The target was the sulfur carrier protein CysO from Chloroflexota.

Target sequence: MAKVRLAPVLRSFAGGSKIVNAQGDTLGALLTNLYQSYPSLKEQIQPEQELSRFVNVYVDDQDVRYLQGLETPVSESATVTLLPAMAGGR

Starting nanobody, numbered sequentially along the chain: QVQLVESGGGMVQPGGSLRLSCAASGFTSSILRMSWVRRAPGKGPEWVSTIDITTGIISYADSVKGRFTISRDNAKNTLYLQMNSLKPEDTALYYCATWAFDDDDVDLHWGQGTQVTVSS

This is the structural model for those sequences.
Amino acid sequence: MAKVRLAPVLRSFAGGSKIVNAQGDTLGALLTNLYQSYPSLKEQIQPEQELSRFVNVYVDDQDVRYLQGLETPVSESATVTLLPAMAGGR
Amino acid sequence: QVQLVESGGGMVQPGGSLRLSCAASGFTSSILRMSWVRRAPGKGPEWVSTIDITTGIISYADSVKGRFTISRDNAKNTLYLQMNSLKPEDTALYYCATWAFDDDDVDLHWGQGTQVTVSS
């Protein structure tokens, strides 16, 4: 299972956890699996079909906006990091 | 402990230049990205520029493109913002901010800011 690191503002939506586990071959699939365990994270990360513009997502420390977005491959040894966007993400 | 200390602010006339520095200390591992954010009087925070450390990708707010240049020392502990063609609208408290990893943790760190004042 891949590790999902949560920025502090997101941790309350995952029971206070800094790290949670999720499964999926792509970022999109992995996030769908994550929301099954933590439904309130969905409203923060992906309230609609696209990723929220107020959250940045990294796979192995690479911003998925410069990769394949939700189609970005995720290995079982990967680390996915969820950060709030800076004010400029608006 | 991680510390960010901004410097290089001051008073300049319109059209002038300043170079801001952000000295980062206490980082033991990967820094994910470093940013400049500013807060003008009576306004909320406004993102200025970011450098993504892992990709090297640089981005700027539209209001500063062509005038401001973000850069980082190869020693990796100092972030710079070269500000040219300054305007009164650039008057603000300028903050350095960074996302950094600490083992299985990720956290946002801010400095206390350095004041930039552009006036005649």

All structures and binding effects described here were computed, and none was measured.

## Variant 1: p.Phe101Ile

In silico, p.Phe101Ile raised affinity for the target, and this variant became the template for further substitutions. Both side chains at this CDR3 position lay against target Arg5, but with isoleucine the binder's Trp99 also reached target Pro8. The smaller, branched residue may have let the loop settle more closely.

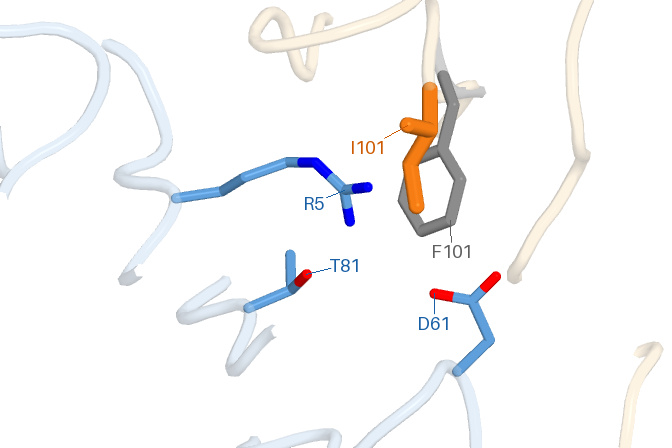
The p.Phe101Ile site, with the old side chain in gray, the new one in orange, and target Arg5, Asp61 and Thr81 in blue. These views use one predicted model apiece and draw its polar contacts as dashes; a bond that most other predictions lack is treated as absent in the text.

## Variant 2: p.Thr54Ser

The bottom line on p.Thr54Ser was essentially unchanged predicted binding, so the template stayed. In CDR2, threonine had rested on target Asp61 and hydrogen-bonded to its backbone, whereas serine met target Gln62. Binder Asp104 gained a salt bridge to target Arg5, perhaps offsetting the lost bond.

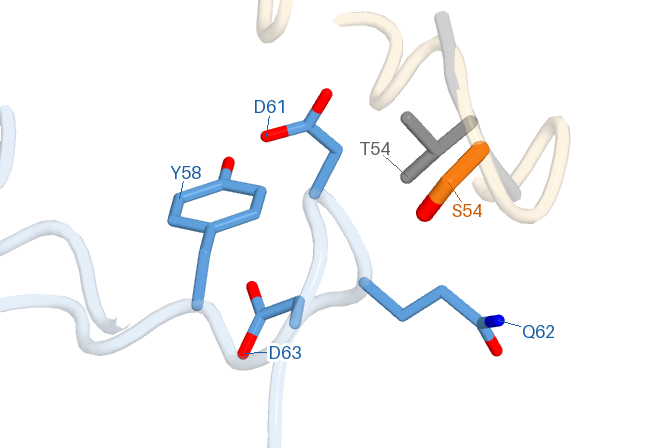
The p.Thr54Ser site with target Tyr58, Asp61, Gln62 and Asp63.

## Variant 3: p.Thr55Ser

The modelled interaction of the p.Thr55Ser variant kept about the strength of the template, which it did not replace. Serine leaned on target Tyr66 as threonine had, suggesting that the methyl group was dispensable. Binder Asp104 exchanged its contact with target Ile19 for a salt bridge to target Arg5.

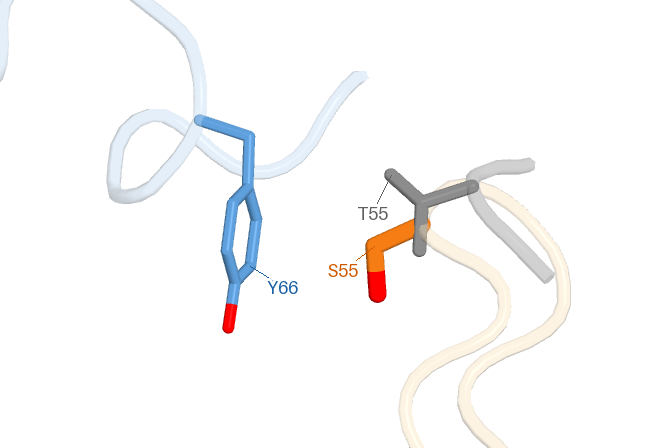
The p.Thr55Ser substitution beside target Tyr66.

## Variant 4: p.Ile101Leu and p.Asp104Ile

The computed binding call for p.Ile101Leu with p.Asp104Ile was a large loss. In the template, Ile101 touched target Arg5, while Asp104 paired with target Lys3 and lay against target Ile19. The variant could not be placed reliably, so its contacts were unknown. Removing an acid from beside a basic patch was a plausible cause, but the two substitutions were not separated.

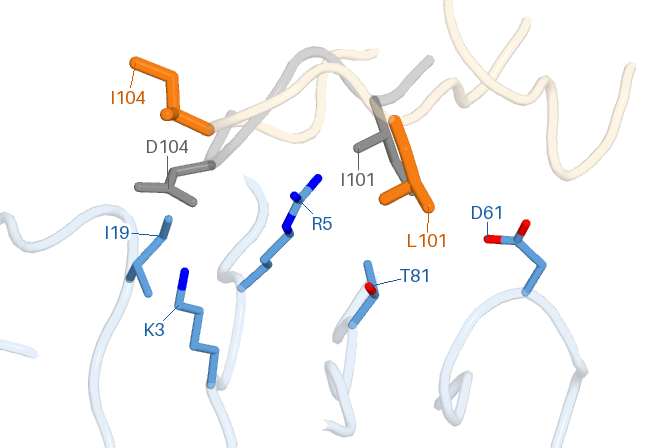
The p.Ile101Leu and p.Asp104Ile sites with target Lys3, Arg5 and Ile19.

## Variant 5: p.Asp104Ser

The predicted outcome of p.Asp104Ser was a loss of binding. Serine made a backbone hydrogen bond with target Arg5 but gave up the salt bridge to target Lys3 and the contact with target Ile19. This single change suggested that polarity alone was not enough here and that the negative charge mattered.

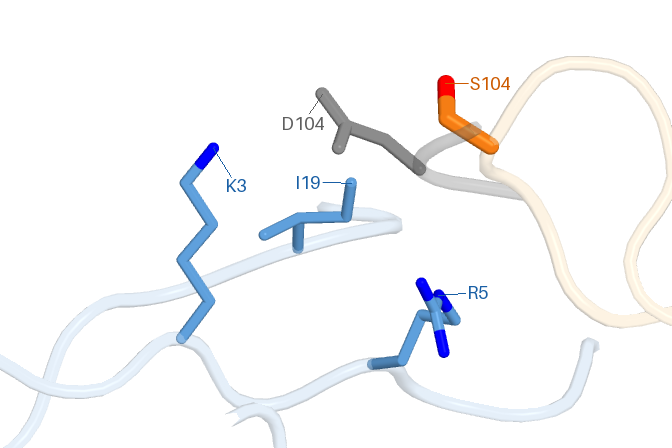
The p.Asp104Ser substitution among target Lys3, Arg5 and Ile19.

## Variant 6: p.Arg33Ser and p.Val106Pro

The modelled interaction between the target and the variant carrying p.Arg33Ser and p.Val106Pro was largely unaffected, and neither change was kept. Serine in CDR1 only grazed target Tyr58, where arginine had packed. Proline retained valine's contacts with target Thr81 and Leu83 and added Arg5, but lost the backbone hydrogen bond to target Arg11.

Gains and losses elsewhere may also have cancelled. Binder Asp52, for example, lost its hydrogen bond to target Tyr58 while gaining contact with target Tyr66.

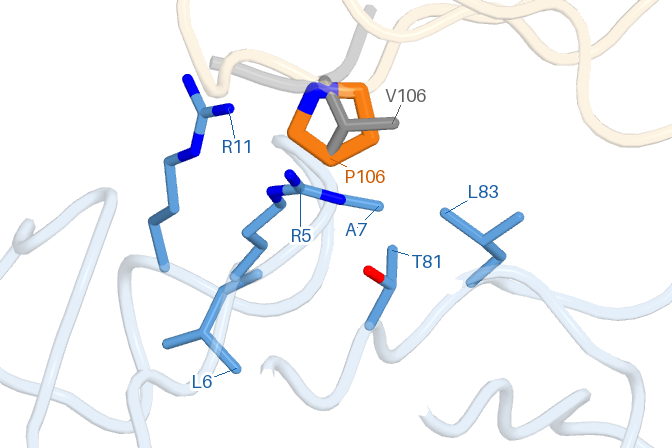
The p.Val106Pro site with target Arg5, Arg11, Thr81 and Leu83.

## Variant 7: p.Leu32Trp and p.Arg33Ile

In silico, p.Leu32Trp with p.Arg33Ile lowered affinity. Leucine had sat against target Tyr58 and Asp61, but tryptophan found no stable contact, while isoleucine preserved arginine's contact with Tyr58. Binder Ile31 took over leucine's partners, and CDR3 lost contacts with target Pro8, Arg5 and Thr81. The indole may have been too bulky for the site, although it was not tested alone.

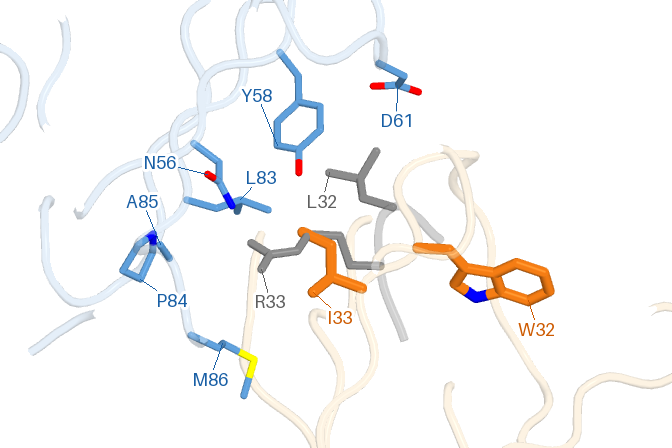
The p.Leu32Trp and p.Arg33Ile sites with target Asn56, Tyr58, Asp61 and Leu83.

## Variant 8: p.Ile101Phe and p.Asp105Glu

For p.Ile101Phe with p.Asp105Glu, the bottom line was much poorer predicted binding. The first restored the less favored starting residue beside target Arg5. The second lengthened an acid that had formed salt bridges with target Arg11 and Lys18. Those bridges may have depended on reach as well as charge, but no dependable model of the complex emerged to show it.

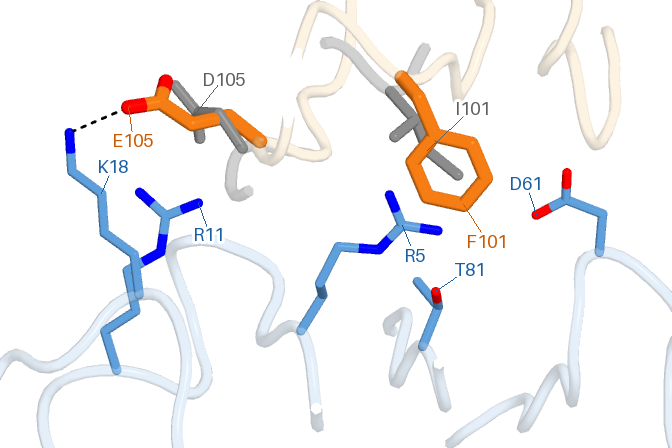
The p.Ile101Phe and p.Asp105Glu sites with target Arg5, Arg11 and Lys18.

## Variant 9: p.Arg33Tyr and p.Thr54Asn

With p.Arg33Tyr and p.Thr54Asn, the computed interaction roughly matched the template's strength, and the template was retained. Tyrosine kept the contact with target Tyr58 and added Met86. Asparagine preserved the hydrogen bond to the backbone of target Asp61 without threonine's packing. Both positions appeared to accept some variety.

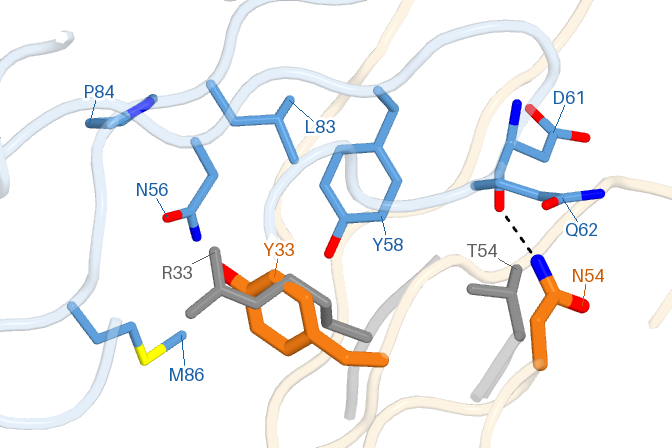
The p.Arg33Tyr and p.Thr54Asn sites with target Tyr58, Asp61 and Met86.

## Variant 10: p.Asp52Ser

The binding call for p.Asp52Ser was a predicted loss. This CDR2 aspartate sat near the like charge of target Asp63, but it also hydrogen-bonded to target Tyr58. Serine made no lasting contact, so the bond was apparently worth more than any relief from repulsion.

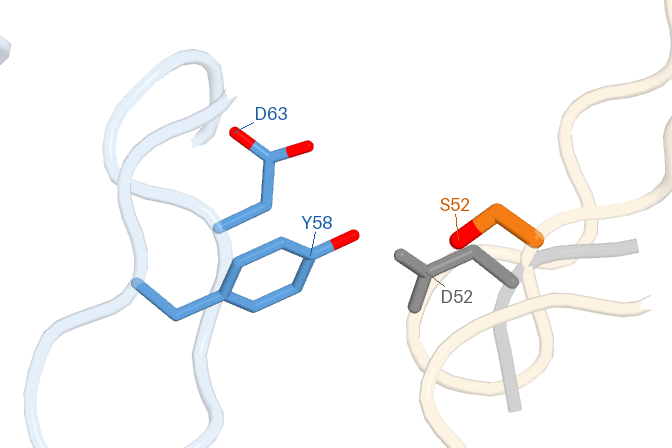
The p.Asp52Ser substitution beside target Tyr58 and Asp63.

## Variant 11: p.Asp52Lys and p.Ile101Tyr

The computed outcome of p.Asp52Lys with p.Ile101Tyr was a large loss of binding. Lysine could in principle have paired with target Asp63, but the variant had no trustworthy placement. It removed the aspartate that bonded to target Tyr58 and put an aromatic ring back where isoleucine had met target Arg5. Either change could have hurt.

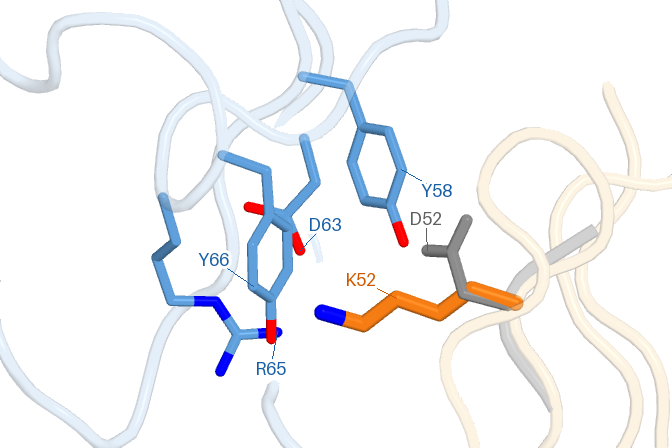
The p.Asp52Lys site, with the variant laid onto the earlier design's pose, near target Tyr58, Asp63, Arg65 and Tyr66.

## Variant 12: p.Arg33Ser and p.Ile101Glu

With p.Arg33Ser and p.Ile101Glu, the predicted interaction suffered badly. The old residues had lain against target Tyr58 and Arg5, respectively, and the new ones could not be located with confidence. Because binder Ser33 had been tolerated in variant 6, albeit with a different partner, suspicion fell on the glutamate.

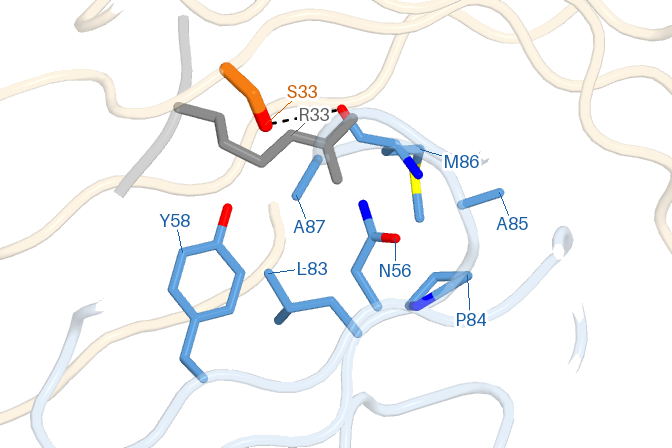
The p.Arg33Ser site with target Asn56, Tyr58, Pro84 and Met86.

## Variant 13: p.Arg33Trp and p.Ile101Asp

In silico, p.Arg33Trp with p.Ile101Asp sharply lowered affinity. The model was too uncertain to show what replaced the contacts with target Tyr58 and Arg5. A second acid at binder position 101 had now accompanied a large loss, suggesting that this site needed nonpolar packing despite the neighboring positive charge. The bulky tryptophan could also have been responsible.

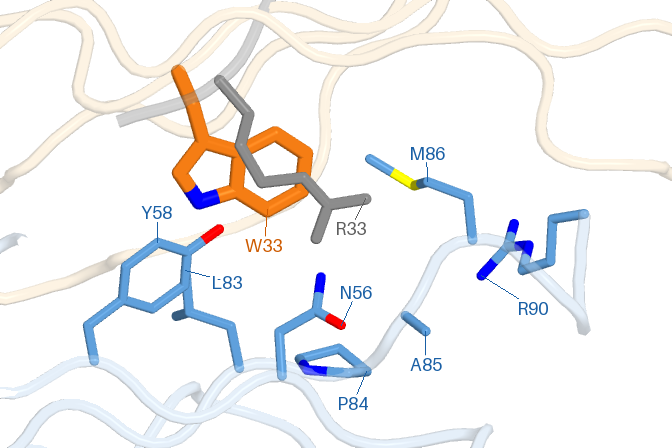
The p.Arg33Trp site with target Asn56, Tyr58, Leu83 and Met86.

## Variant 14: p.Thr54Ser and p.Ile101Val

The bottom line on p.Thr54Ser with p.Ile101Val was improved predicted binding, and both entered the template. Serine again traded target Asp61 for Gln62, and valine stayed against target Arg5. In CDR1, Leu32 gained contacts with target Thr81 and Leu83, and binder Arg33 hydrogen-bonded to target Asn56. Since p.Thr54Ser alone had been neutral, the gain pointed to the smaller valine, at least in that serine's company.

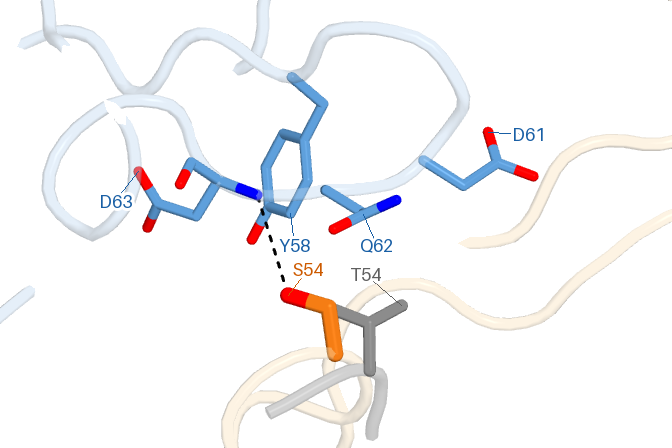
The p.Thr54Ser substitution among target Tyr58, Asp61, Gln62 and Asp63.

## Variant 15: p.Ser59His

The p.Ser59His variant was predicted to bind about as strongly as the template and was not carried forward. Serine had only brushed target Arg90, whereas histidine lay against it and hydrogen-bonded to its backbone. That arginine ends the target chain, and contacts with a potentially mobile terminus may have been worth little.

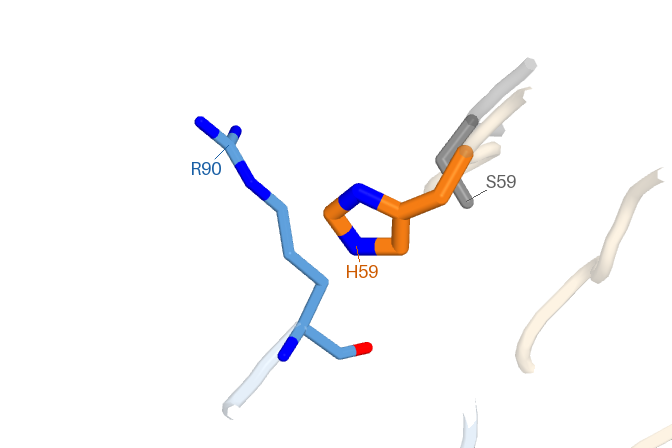
The p.Ser59His substitution beside target Arg90.

## Variant 16: p.Arg33Gln and p.Ile58Thr

The computed binding call for p.Arg33Gln with p.Ile58Thr was a gain, making this the new template. Arginine had hydrogen-bonded to target Asn56 and the backbone of Pro84, whereas glutamine bonded to target Tyr58. Binder Trp99 also reached target Met86, although binder Leu32 and Ser54 let go of target Leu83 and Gln62, respectively.

Binder position 58 made no consistent target contact with either side chain. Glutamine therefore offered the more visible explanation, but an indirect contribution from threonine could not be excluded.

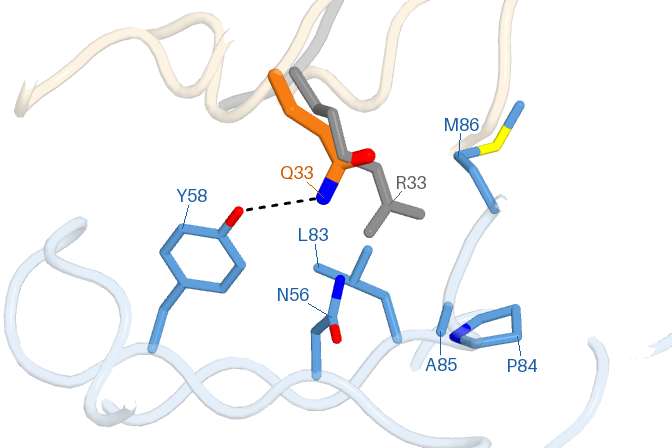
The p.Arg33Gln site with target Asn56, Tyr58, Pro84 and Met86.

## Variant 17: p.Leu32Gly

The modelled outcome of p.Leu32Gly was a large loss of binding. Leucine had covered target Tyr58, Asp61 and Thr81, while glycine scarcely reached target Tyr58 and Leu83. Binder Ile31 picked up leucine's contacts, yet binder Gln33 and Asp52 lost their hydrogen bonds to target Tyr58, as did binder Ser30 to target Asp61. Leucine probably both filled the site and held the surrounding polar groups in register.

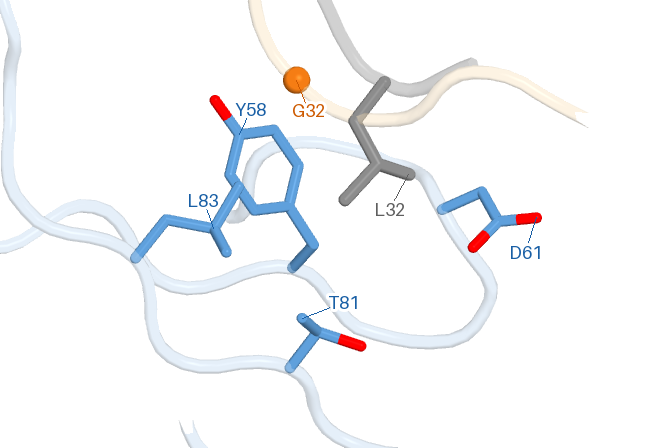
The p.Leu32Gly site with target Tyr58, Asp61, Thr81 and Leu83.

## Variant 18: p.Gln33Tyr and p.Asp52Ile

With p.Gln33Tyr and p.Asp52Ile, the predicted interaction suffered heavily. Tyrosine lay against target Tyr58 and Met86 and bonded to the backbone of target Pro84, while isoleucine touched target Asp63 and Tyr66. Neither kept its predecessor's hydrogen bond to target Tyr58, and binder Asp104 lost its salt bridge to target Arg5. The added packing evidently did not compensate, though the blame could not be divided between the substitutions.

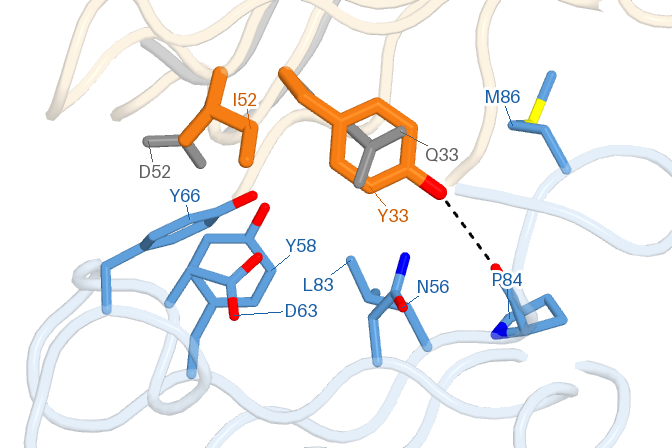
The p.Gln33Tyr and p.Asp52Ile sites with target Tyr58, Asp63, Tyr66, Pro84 and Met86.

## Variant 19: p.Ser30Asp and p.Asp107Asn

In silico, p.Ser30Asp with p.Asp107Asn left affinity about the same, and the template stood. The new aspartate replaced a hydrogen bond to target Asp61 with a nearby like charge. Binder position 107 stayed peripheral, skimming target Pro8 before and both Pro8 and Arg11 afterward. The contacts did not explain why the apparent repulsion cost so little.

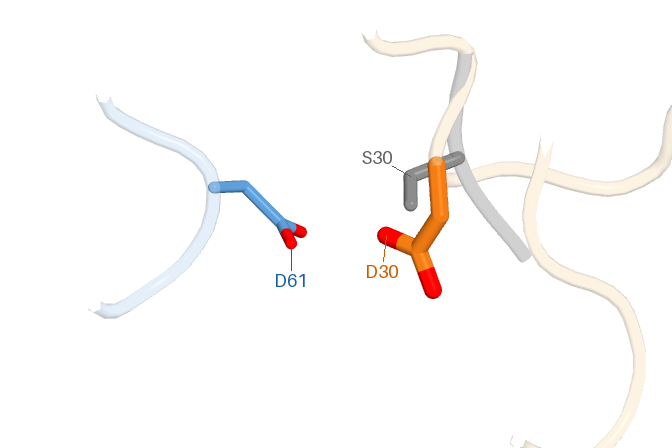
The p.Ser30Asp substitution beside target Asp61.

## The resulting design and the target's preferences

Variant 16 was the best overall, with a confidently modelled interface and far better predicted binding than the starting nanobody. Relative to that start, it carried p.Arg33Gln, p.Thr54Ser, p.Ile58Thr and p.Phe101Val.

Final sequence: QVQLVESGGGMVQPGGSLRLSCAASGFTSSILQMSWVRRAPGKGPEWVSTIDISTGITSYADSVKGRFTISRDNAKNTLYLQMNSLKPEDTALYYCATWAVDDDDVDLHWGQGTQVTVSS

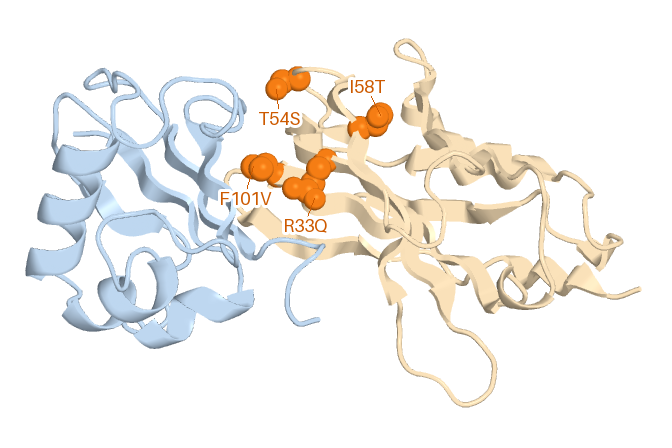
The whole final complex, with the target in pale blue, the binder in pale orange and the side chains that differ from the start as orange spheres.

Around target Tyr58, the predictions favored a binder with leucine at position 32 for packing, and glutamine at 33 and aspartate at 52 for hydrogen bonds. In CDR3 they favored a small, beta-branched, nonpolar residue at 101 against target Arg5. They also favored keeping the aspartates at 104, facing target Lys3 and Arg5, and at 105, facing target Arg11 and Lys18, although 105 was never changed alone. Binder Trp99 spanned target Ala7, Pro8, Leu83, Pro84 and Met86, but no alternative was tested.

The predictions argued against removing the side chain at binder position 32 or the acids at 52 and 104. Less directly, paired substitutions counted against tryptophan at 32 and acids at 101, where aromatic rings also fared poorly. Conservative changes at binder positions 54 and 55 were tolerated, and extra contact with the target's terminus brought no predicted benefit.